Researcher: A lysine on the target, a FAS1 domain-containing protein from Sinosporangium, meets two helices of an 86-residue minibinder at once.

The target sequence is: MAGKPVVTAAASSPTLTTFAAAVKRADLTETLNKAKDITVFIPSNEAFSKVPKDKLSQLLGDKQKLTKVLNYHVVEGRKTPDDLKQGTLQTIDGGELITKNENGEITVNDAKVTCGNITTANATVYIIDKVLQPE

The starting binder is: DLYRKEALKILRKALKKYIQGKIGSGTIMIILYDFAEIMLSASEKEAEDVFDEYVKENKVEITEDILKKRKDFLEAMRIFLKEMRQ

Modelled complex:
Amino acid sequence: MAGKPVVTAAASSPTLTTFAAAVKRADLTETLNKAKDITVFIPSNEAFSKVPKDKLSQLLGDKQKLTKVLNYHVVEGRKTPDDLKQGTLQTIDGGELITKNENGEITVNDAKVTCGNITTANATVYIIDKVLQPE
Amino acid sequence: DLYRKEALKILRKALKKYIQGKIGSGTIMIILYDFAEIMLSASEKEAEDVFDEYVKENKVEITEDILKKRKDFLEAMRIFLKEMRQ
Repeated sequence: MAGKPVVTAAASSPTLTTFAAAVKRADLTETLNKAKDITVFIPSNEAFSKVPKDKLSQLLGDKQKLTKVLNYHVVEGRKTPDDLKQGTLQTIDGGELITKNENGEITVNDAKVTCGNITTANATVYIIDKVLQPE
Repeated sequence: DLYRKEALKILRKALKKYIQGKIGSGTIMIILYDFAEIMLSASEKEAEDVFDEYVKENKVEITEDILKKRKDFLEAMRIFLKEMRQ
């Protein structure tokens, strides 16, 4: 992943293909790949499977809502595990994420990080087990 | 009619990757929306037939995983058609 921009890296990863496809559908591929030093919380394909299909269908049919949800997964700056120990991160959507890191167990809102601090050319990635929903 | 044939072709290509575990039902839904105008030409019954034909032609073992994949695939198609025809 280190030599590729973040969306390109996700598209090449077998477990992150739904996120990459969602970003492409929202027309955010270039925006996220060209952003300088961001942190992206990427739901795995399994995380997307936990979204009720009627809710996923409603998101996919509404590009503005899809964009809002995807931007809720993106934070400016590269955040290390130490940066996630206790806090609130403001997303590029404008909503906030609550992060905790307790003895290496990192959560973002109610989502668990399954693999974190992954380097891409322009972003740090944390793979999460649930899709984050702005409310 | 030409859209219907193309829709079934898209479904067959997606099913190969889906049954192999390379993509999930979320990606199936995204494919449906990306080709929505074409995909509206196919019915849920035709999607069911394409799935079952693929399984038979490729001698796919009927496991709990394949039964779950079938259920999820058809649910995605049904919900897509319902949402887009409203």

How do they fit together?

Modeller: That lysine, K53, forms salt bridges with D72 and E75 on binder helix 4 and lies against the binder's I79 and M29. Along binder helix 2, T27 hydrogen-bonds to target T18, M29, I30 and Y33 gather around target L60, and D34 pairs with target R25. These structures and every shift in binding are computed, not measured. Each variant is compared with the parent sequence, meaning the best design so far.

Researcher: I'm tempted to drop the variant with G to R at position 26, E to M at 75, I to L at 79 and E to D at 83. Would I miss a better binder?

Modeller: No, drop it; predicted binding declines, and no reliable pose emerges. Arginine may crowd target T18 and L56, which glycine only grazes, and methionine cannot keep the salt bridge to target K53.

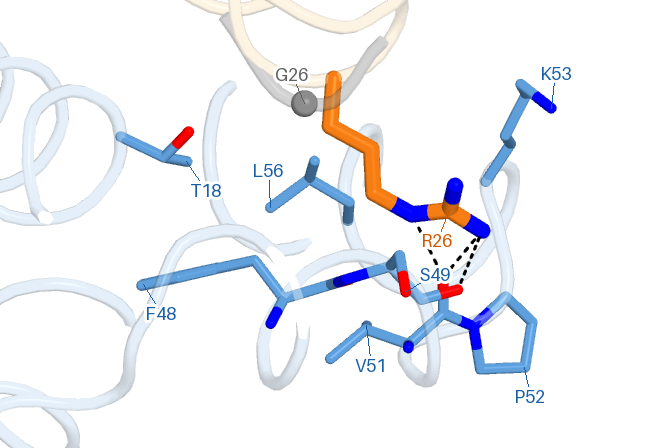
G to R at position 26, with the old residue gray, the new orange, and target residues including T18, F48 and L56 blue. In every panel, a dashed line is a polar contact in that particular model; the text counts only contacts that most of the models share.

Researcher: Does D to H at position 34 damage the interface?

Modeller: Yes, binding is predicted to suffer, and the binder's placement becomes uncertain. Aspartate forms a salt bridge with target R25, which a mostly neutral histidine presumably cannot replace.

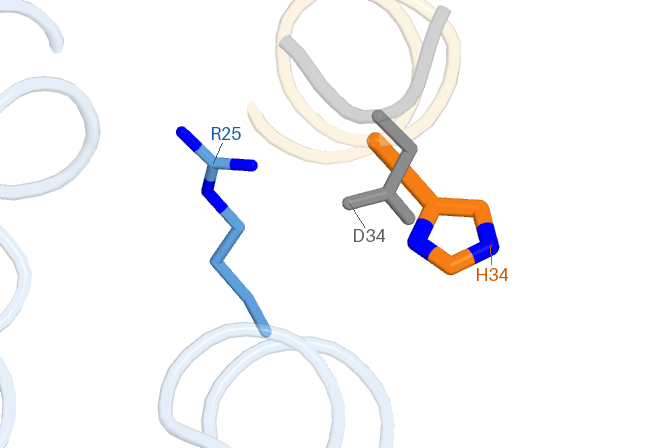
D to H at position 34, beside target R25.

Researcher: Can I to F at position 30, Y to M at 33 and A to E at 76 be regarded as beneficial?

Modeller: No, together they are predicted to be detrimental, with no dependable pose. Methionine lacks the hydroxyl tyrosine offers target S57, and phenylalanine may be too bulky against target A21 and A22.

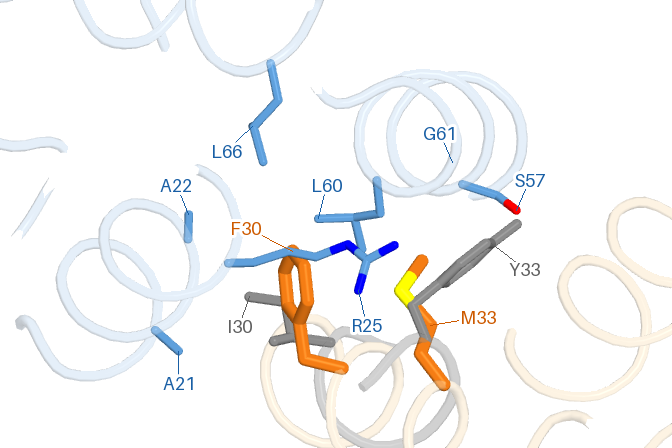
Y to M at position 33 and I to F at 30, overlaid on the parent's pose near target A21, S57 and L60.

Researcher: True or false: G to A at position 26, M to K at 29, I to Y at 30 and D to E at 34 would outperform the parent sequence.

Modeller: False, the variant is expected to underperform, and its contacts are unresolved. Lysine would bring charge to where methionine meets target L56 and L60, one possible cost among several.

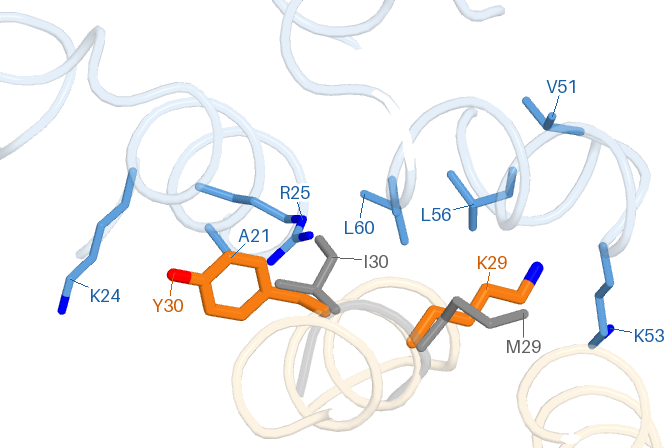
I to Y at position 30 and M to K at 29, overlaid on the parent's pose near target A21, L56 and L60.

Researcher: After G to A at position 26, I to T at 30 and E to R at 75, does the binder attach better?

Modeller: No, it is predicted to attach less well, without a settled pose. Threonine offers target L60 less nonpolar surface, and arginine reverses a charge facing target K53, but their effects cannot be separated here.

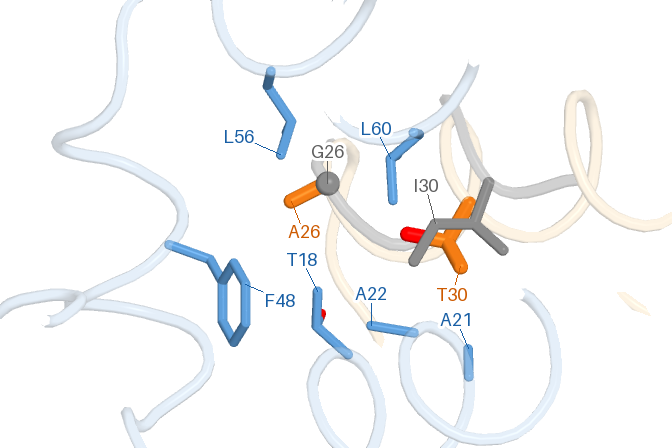
I to T at position 30 and G to A at 26, near target T18, A21, L56 and L60.

Researcher: Does L to S at position 40 improve complementarity?

Modeller: No, modelled binding worsens and the pose becomes doubtful. This helix 2 leucine has no lasting target contact, so contacts don't explain it. Serine might destabilize the binder's own fold.

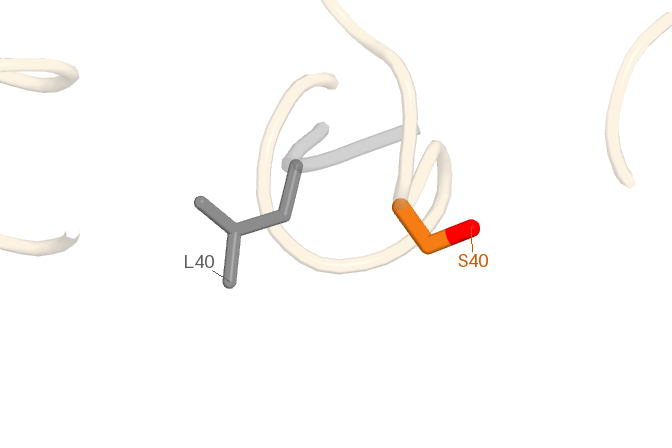
L to S at position 40, overlaid on the parent's pose, with no target residue nearby.

Researcher: Would I miss a better binder by dropping Y to W at position 33, E to G at 75 and E to L at 83?

Modeller: No, predicted binding declines, with no clear placement. Tryptophan may not reproduce tyrosine's hydrogen bonds to target S57, while glycine gives up a salt bridge to target K53 and could loosen helix 4.

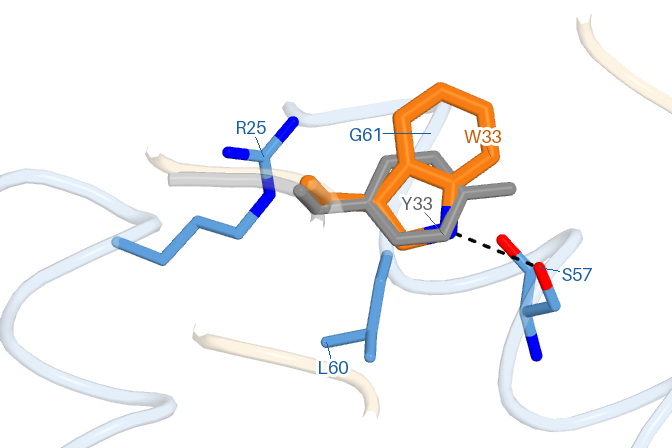
Y to W at position 33, with target R25, S57, L60 and G61.

Researcher: Does I to T at position 30 damage the interface on its own?

Modeller: Yes, binding is expected to suffer, and no trustworthy pose remains. Isoleucine covers target A21, A22 and L60, a nonpolar patch that probably suits the smaller, polar threonine poorly.

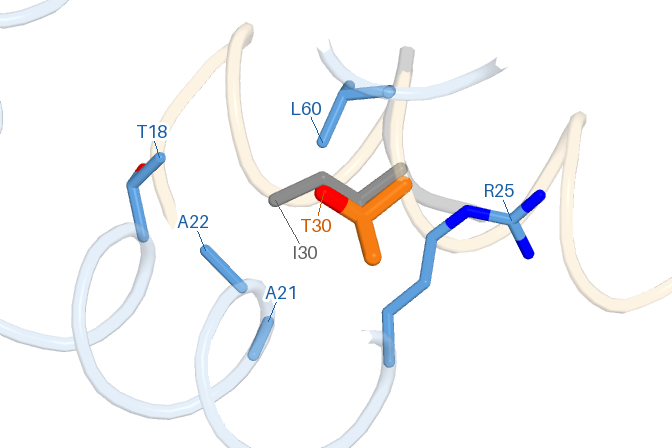
I to T at position 30, near target A21, A22 and L60.

Researcher: Is the combination of S to V at position 25, G to A at 26, T to D at 27 and E to D at 46 beneficial?

Modeller: Yes, the predicted benefit is large, and this becomes the parent sequence. On helix 2, valine rests against target K53, which serine only brushed. Alanine lightly meets target F48 as well as T18 and L56, and may steady the helix. Aspartate at 27 keeps the hydrogen bond to target T18. Position 46, on helix 3, stays out of contact, and binder M29 loses its packing with target L60. No single change can take the credit.

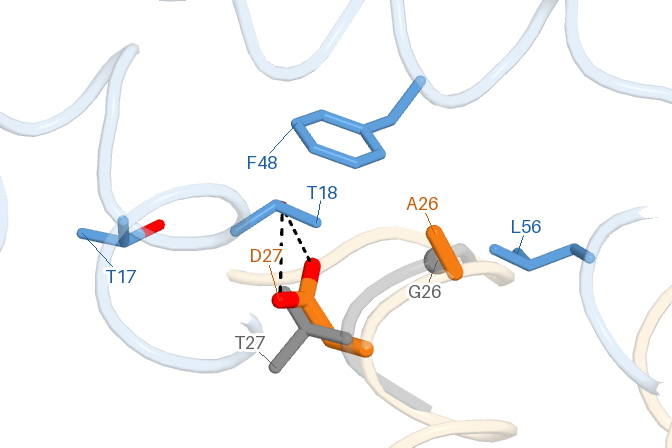
T to D at position 27 and G to A at 26, with target T17, T18, F48 and L56.

Researcher: True or false: E to N at position 83 would outperform this parent sequence.

Modeller: True, it is predicted to, and the change is carried forward. This helix 4 residue goes from skimming target S57 and Q58 to skimming S57 and G61. Such faint contacts don't explain the gain.

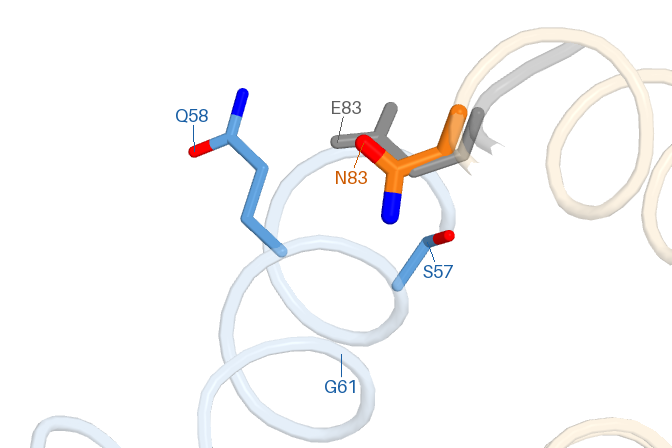
E to N at position 83, with target S57, Q58 and G61.

Researcher: After M to R at position 84, does the binder attach better?

Modeller: No, it is predicted to attach less well. Neither side chain holds a target contact, and binder N83 even gains a hydrogen bond to target S57. The cost may lie within the binder's fold.

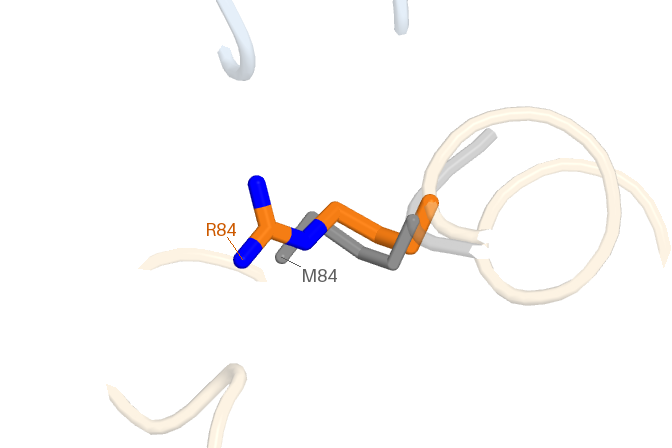
M to R at position 84, with no target residue nearby.

Researcher: Do Y to F at position 18, A to Q at 36 and A to V at 76 improve complementarity?

Modeller: Yes, modelled binding improves, and all three enter the parent sequence. Valine on helix 4 presses against target K53, which alanine scarcely reached. Binder positions 18 and 36, on helices 1 and 2, remain outside the interface. Binder A26, M29 and I30 gain packing with target L56, L60 and R25 respectively, while binder Y33 loses a backbone hydrogen bond to that arginine. A closer overall fit may account for the improvement.

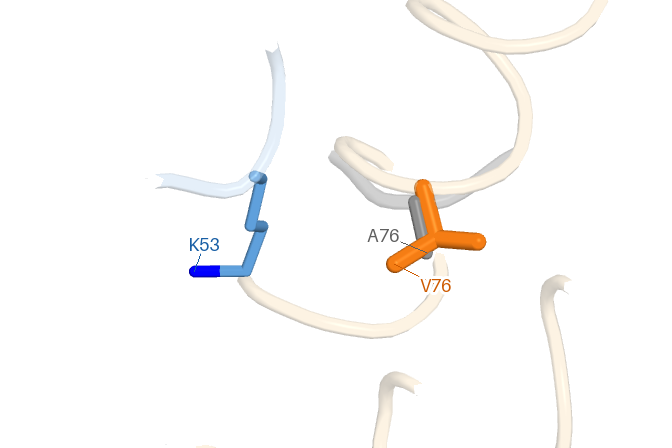
A to V at position 76, beside target K53.

Researcher: I'm tempted to drop V to L at position 25, D to E at 34, E to S at 75 and V to T at 76. Would I miss anything better?

Modeller: No, drop that variant; computed binding declines. Binder positions 25, 75 and 76 now only graze target K53, and the salt bridge from 75 disappears. Glutamate at 34 keeps its charge but loses the bridge to target R25, suggesting that length matters there too.

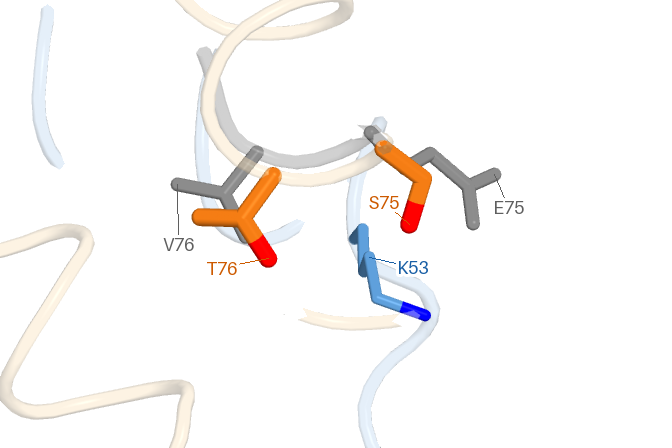
E to S at position 75 and V to T at 76, beside target K53.

Researcher: Do M to W at position 29, Y to N at 33 and I to Q at 79 damage the interface?

Modeller: Yes, predicted binding suffers badly, with no credible pose. Tryptophan may overfill methionine's place by target L56, asparagine lacks the ring that covers target L60 and G61, and glutamine replaces a nonpolar contact with target K53 and D54.

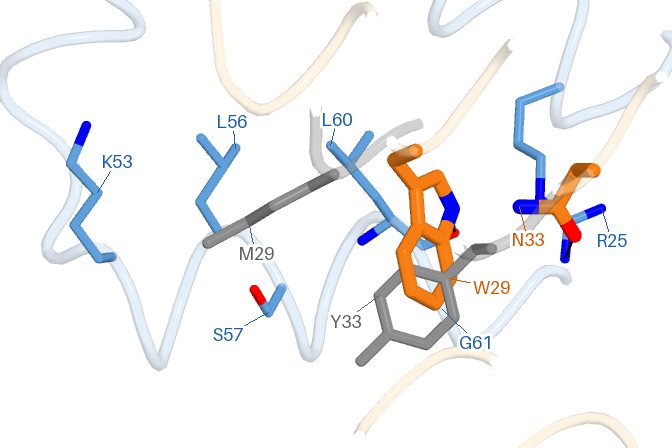
M to W at position 29 and Y to N at 33, near target L56, S57 and L60.

Researcher: Can E to K at position 75 be regarded as beneficial?

Modeller: No, it is predicted to be inconsequential, so glutamate stays. Lysine still lies against target K53, though the salt bridge goes, as does packing of binder V76 with K53 and binder D27 with target T18. That bridge seems dispensable here, perhaps because binder D72 supplies another.

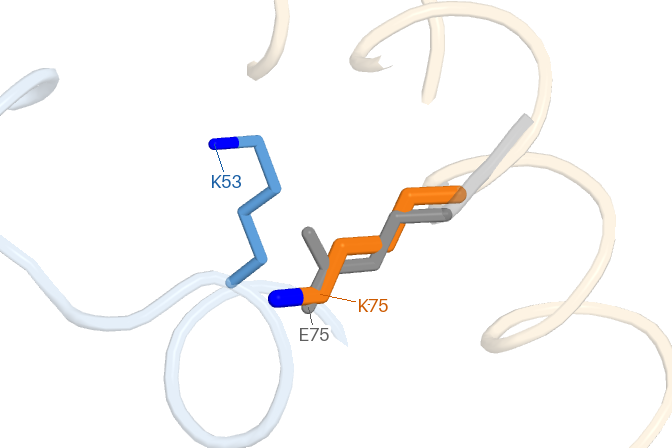
E to K at position 75, beside target K53.

Researcher: True or false: A to Y at position 26, Y to K at 33 and F to Y at 80 would outperform the parent sequence.

Modeller: False, the variant is predicted to fall far short, and cannot be placed reliably. Alanine fits against target F48 and L56, probably leaving little room for tyrosine, and lysine removes the aromatic ring at 33. Binder F80 only brushes target S57, so its part is unclear.

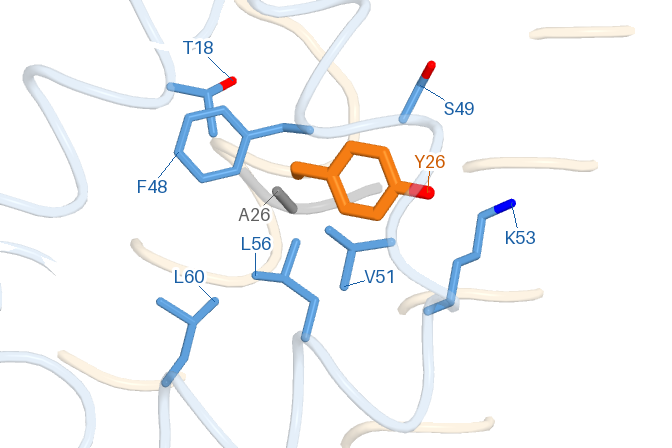
A to Y at position 26, near target T18, F48 and L56.

Researcher: After D to T at position 27, restoring the starting residue, does the binder attach better?

Modeller: No, it is modelled as attaching less well. Threonine keeps the hydrogen bond to target T18 but not aspartate's packing there, and binder A26 and I30 lose their packing with target L56 and R25 respectively. Aspartate may seat helix 2 better.

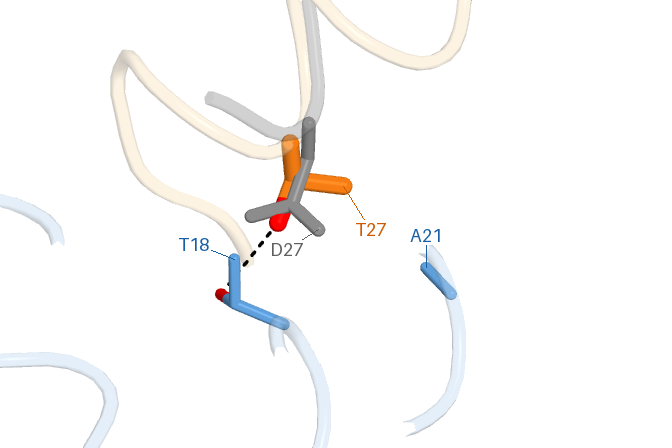
D to T at position 27, with target T18 and A21.

Researcher: Do D to Q at position 27, Y to Q at 33 and V to Q at 76 improve complementarity?

Modeller: No, predicted binding worsens sharply, leaving the pose undetermined. The replaced residues engage target T18, S57 and K53 respectively, and flexible, polar glutamines probably cannot match their fit.

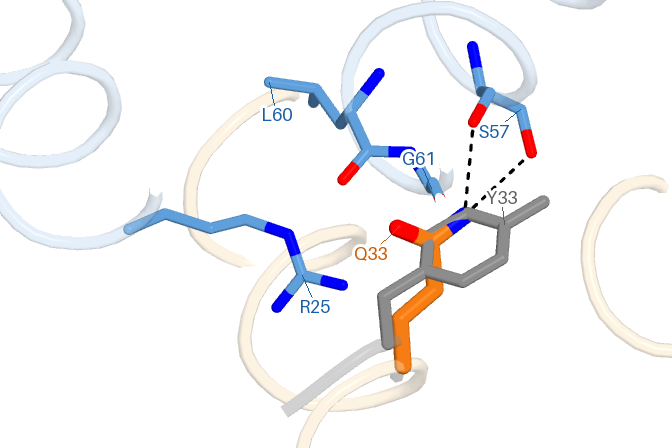
Y to Q at position 33, with target R25, S57, L60 and G61.

Researcher: Which design comes out best?

Modeller: The one carrying F18, V25, A26, D27, Q36, D46, V76 and N83. It has a confidently modelled interface and is predicted to bind far better than the start.

Its sequence is: DLYRKEALKILRKALKKFIQGKIGVADIMIILYDFQEIMLSASEKDAEDVFDEYVKENKVEITEDILKKRKDFLEVMRIFLKNMRQ

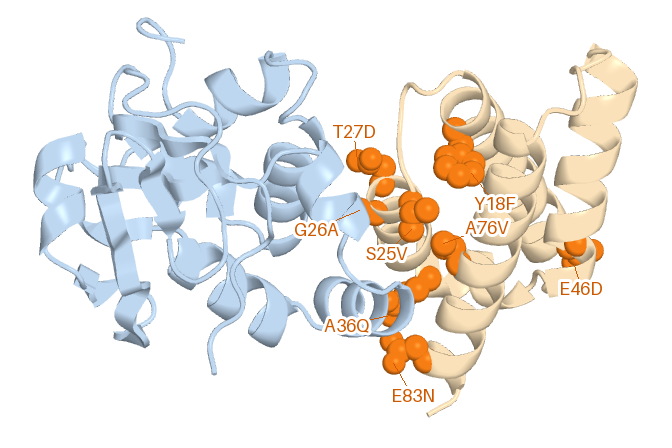
The whole final complex, with the target pale blue, the binder pale orange and side chains that differ from the start as orange spheres.

Researcher: What does this target want from a binder?

Modeller: On binder helix 2, the predictions favor a small alanine at 26 against target F48 and L56, aspartate at 27 for target T18, nonpolar methionine and isoleucine at 29 and 30 around target L60, and aspartate at 34 for target R25. Tyrosine at 33 combines broad packing with hydrogen bonds to target S57; every variant replacing it fares worse, though always alongside other changes.

Around target K53, they favor nonpolar contacts from binder V25, V76 and I79, with D72 supplying an opposite charge, while the charge at 75 appears negotiable. Asparagine is preferred to glutamate at binder position 83. They argue against bulk at 26, polar or aromatic replacements at 30, and trading the binder's L40 or M84 for polar residues, even though neither steadily touches the target.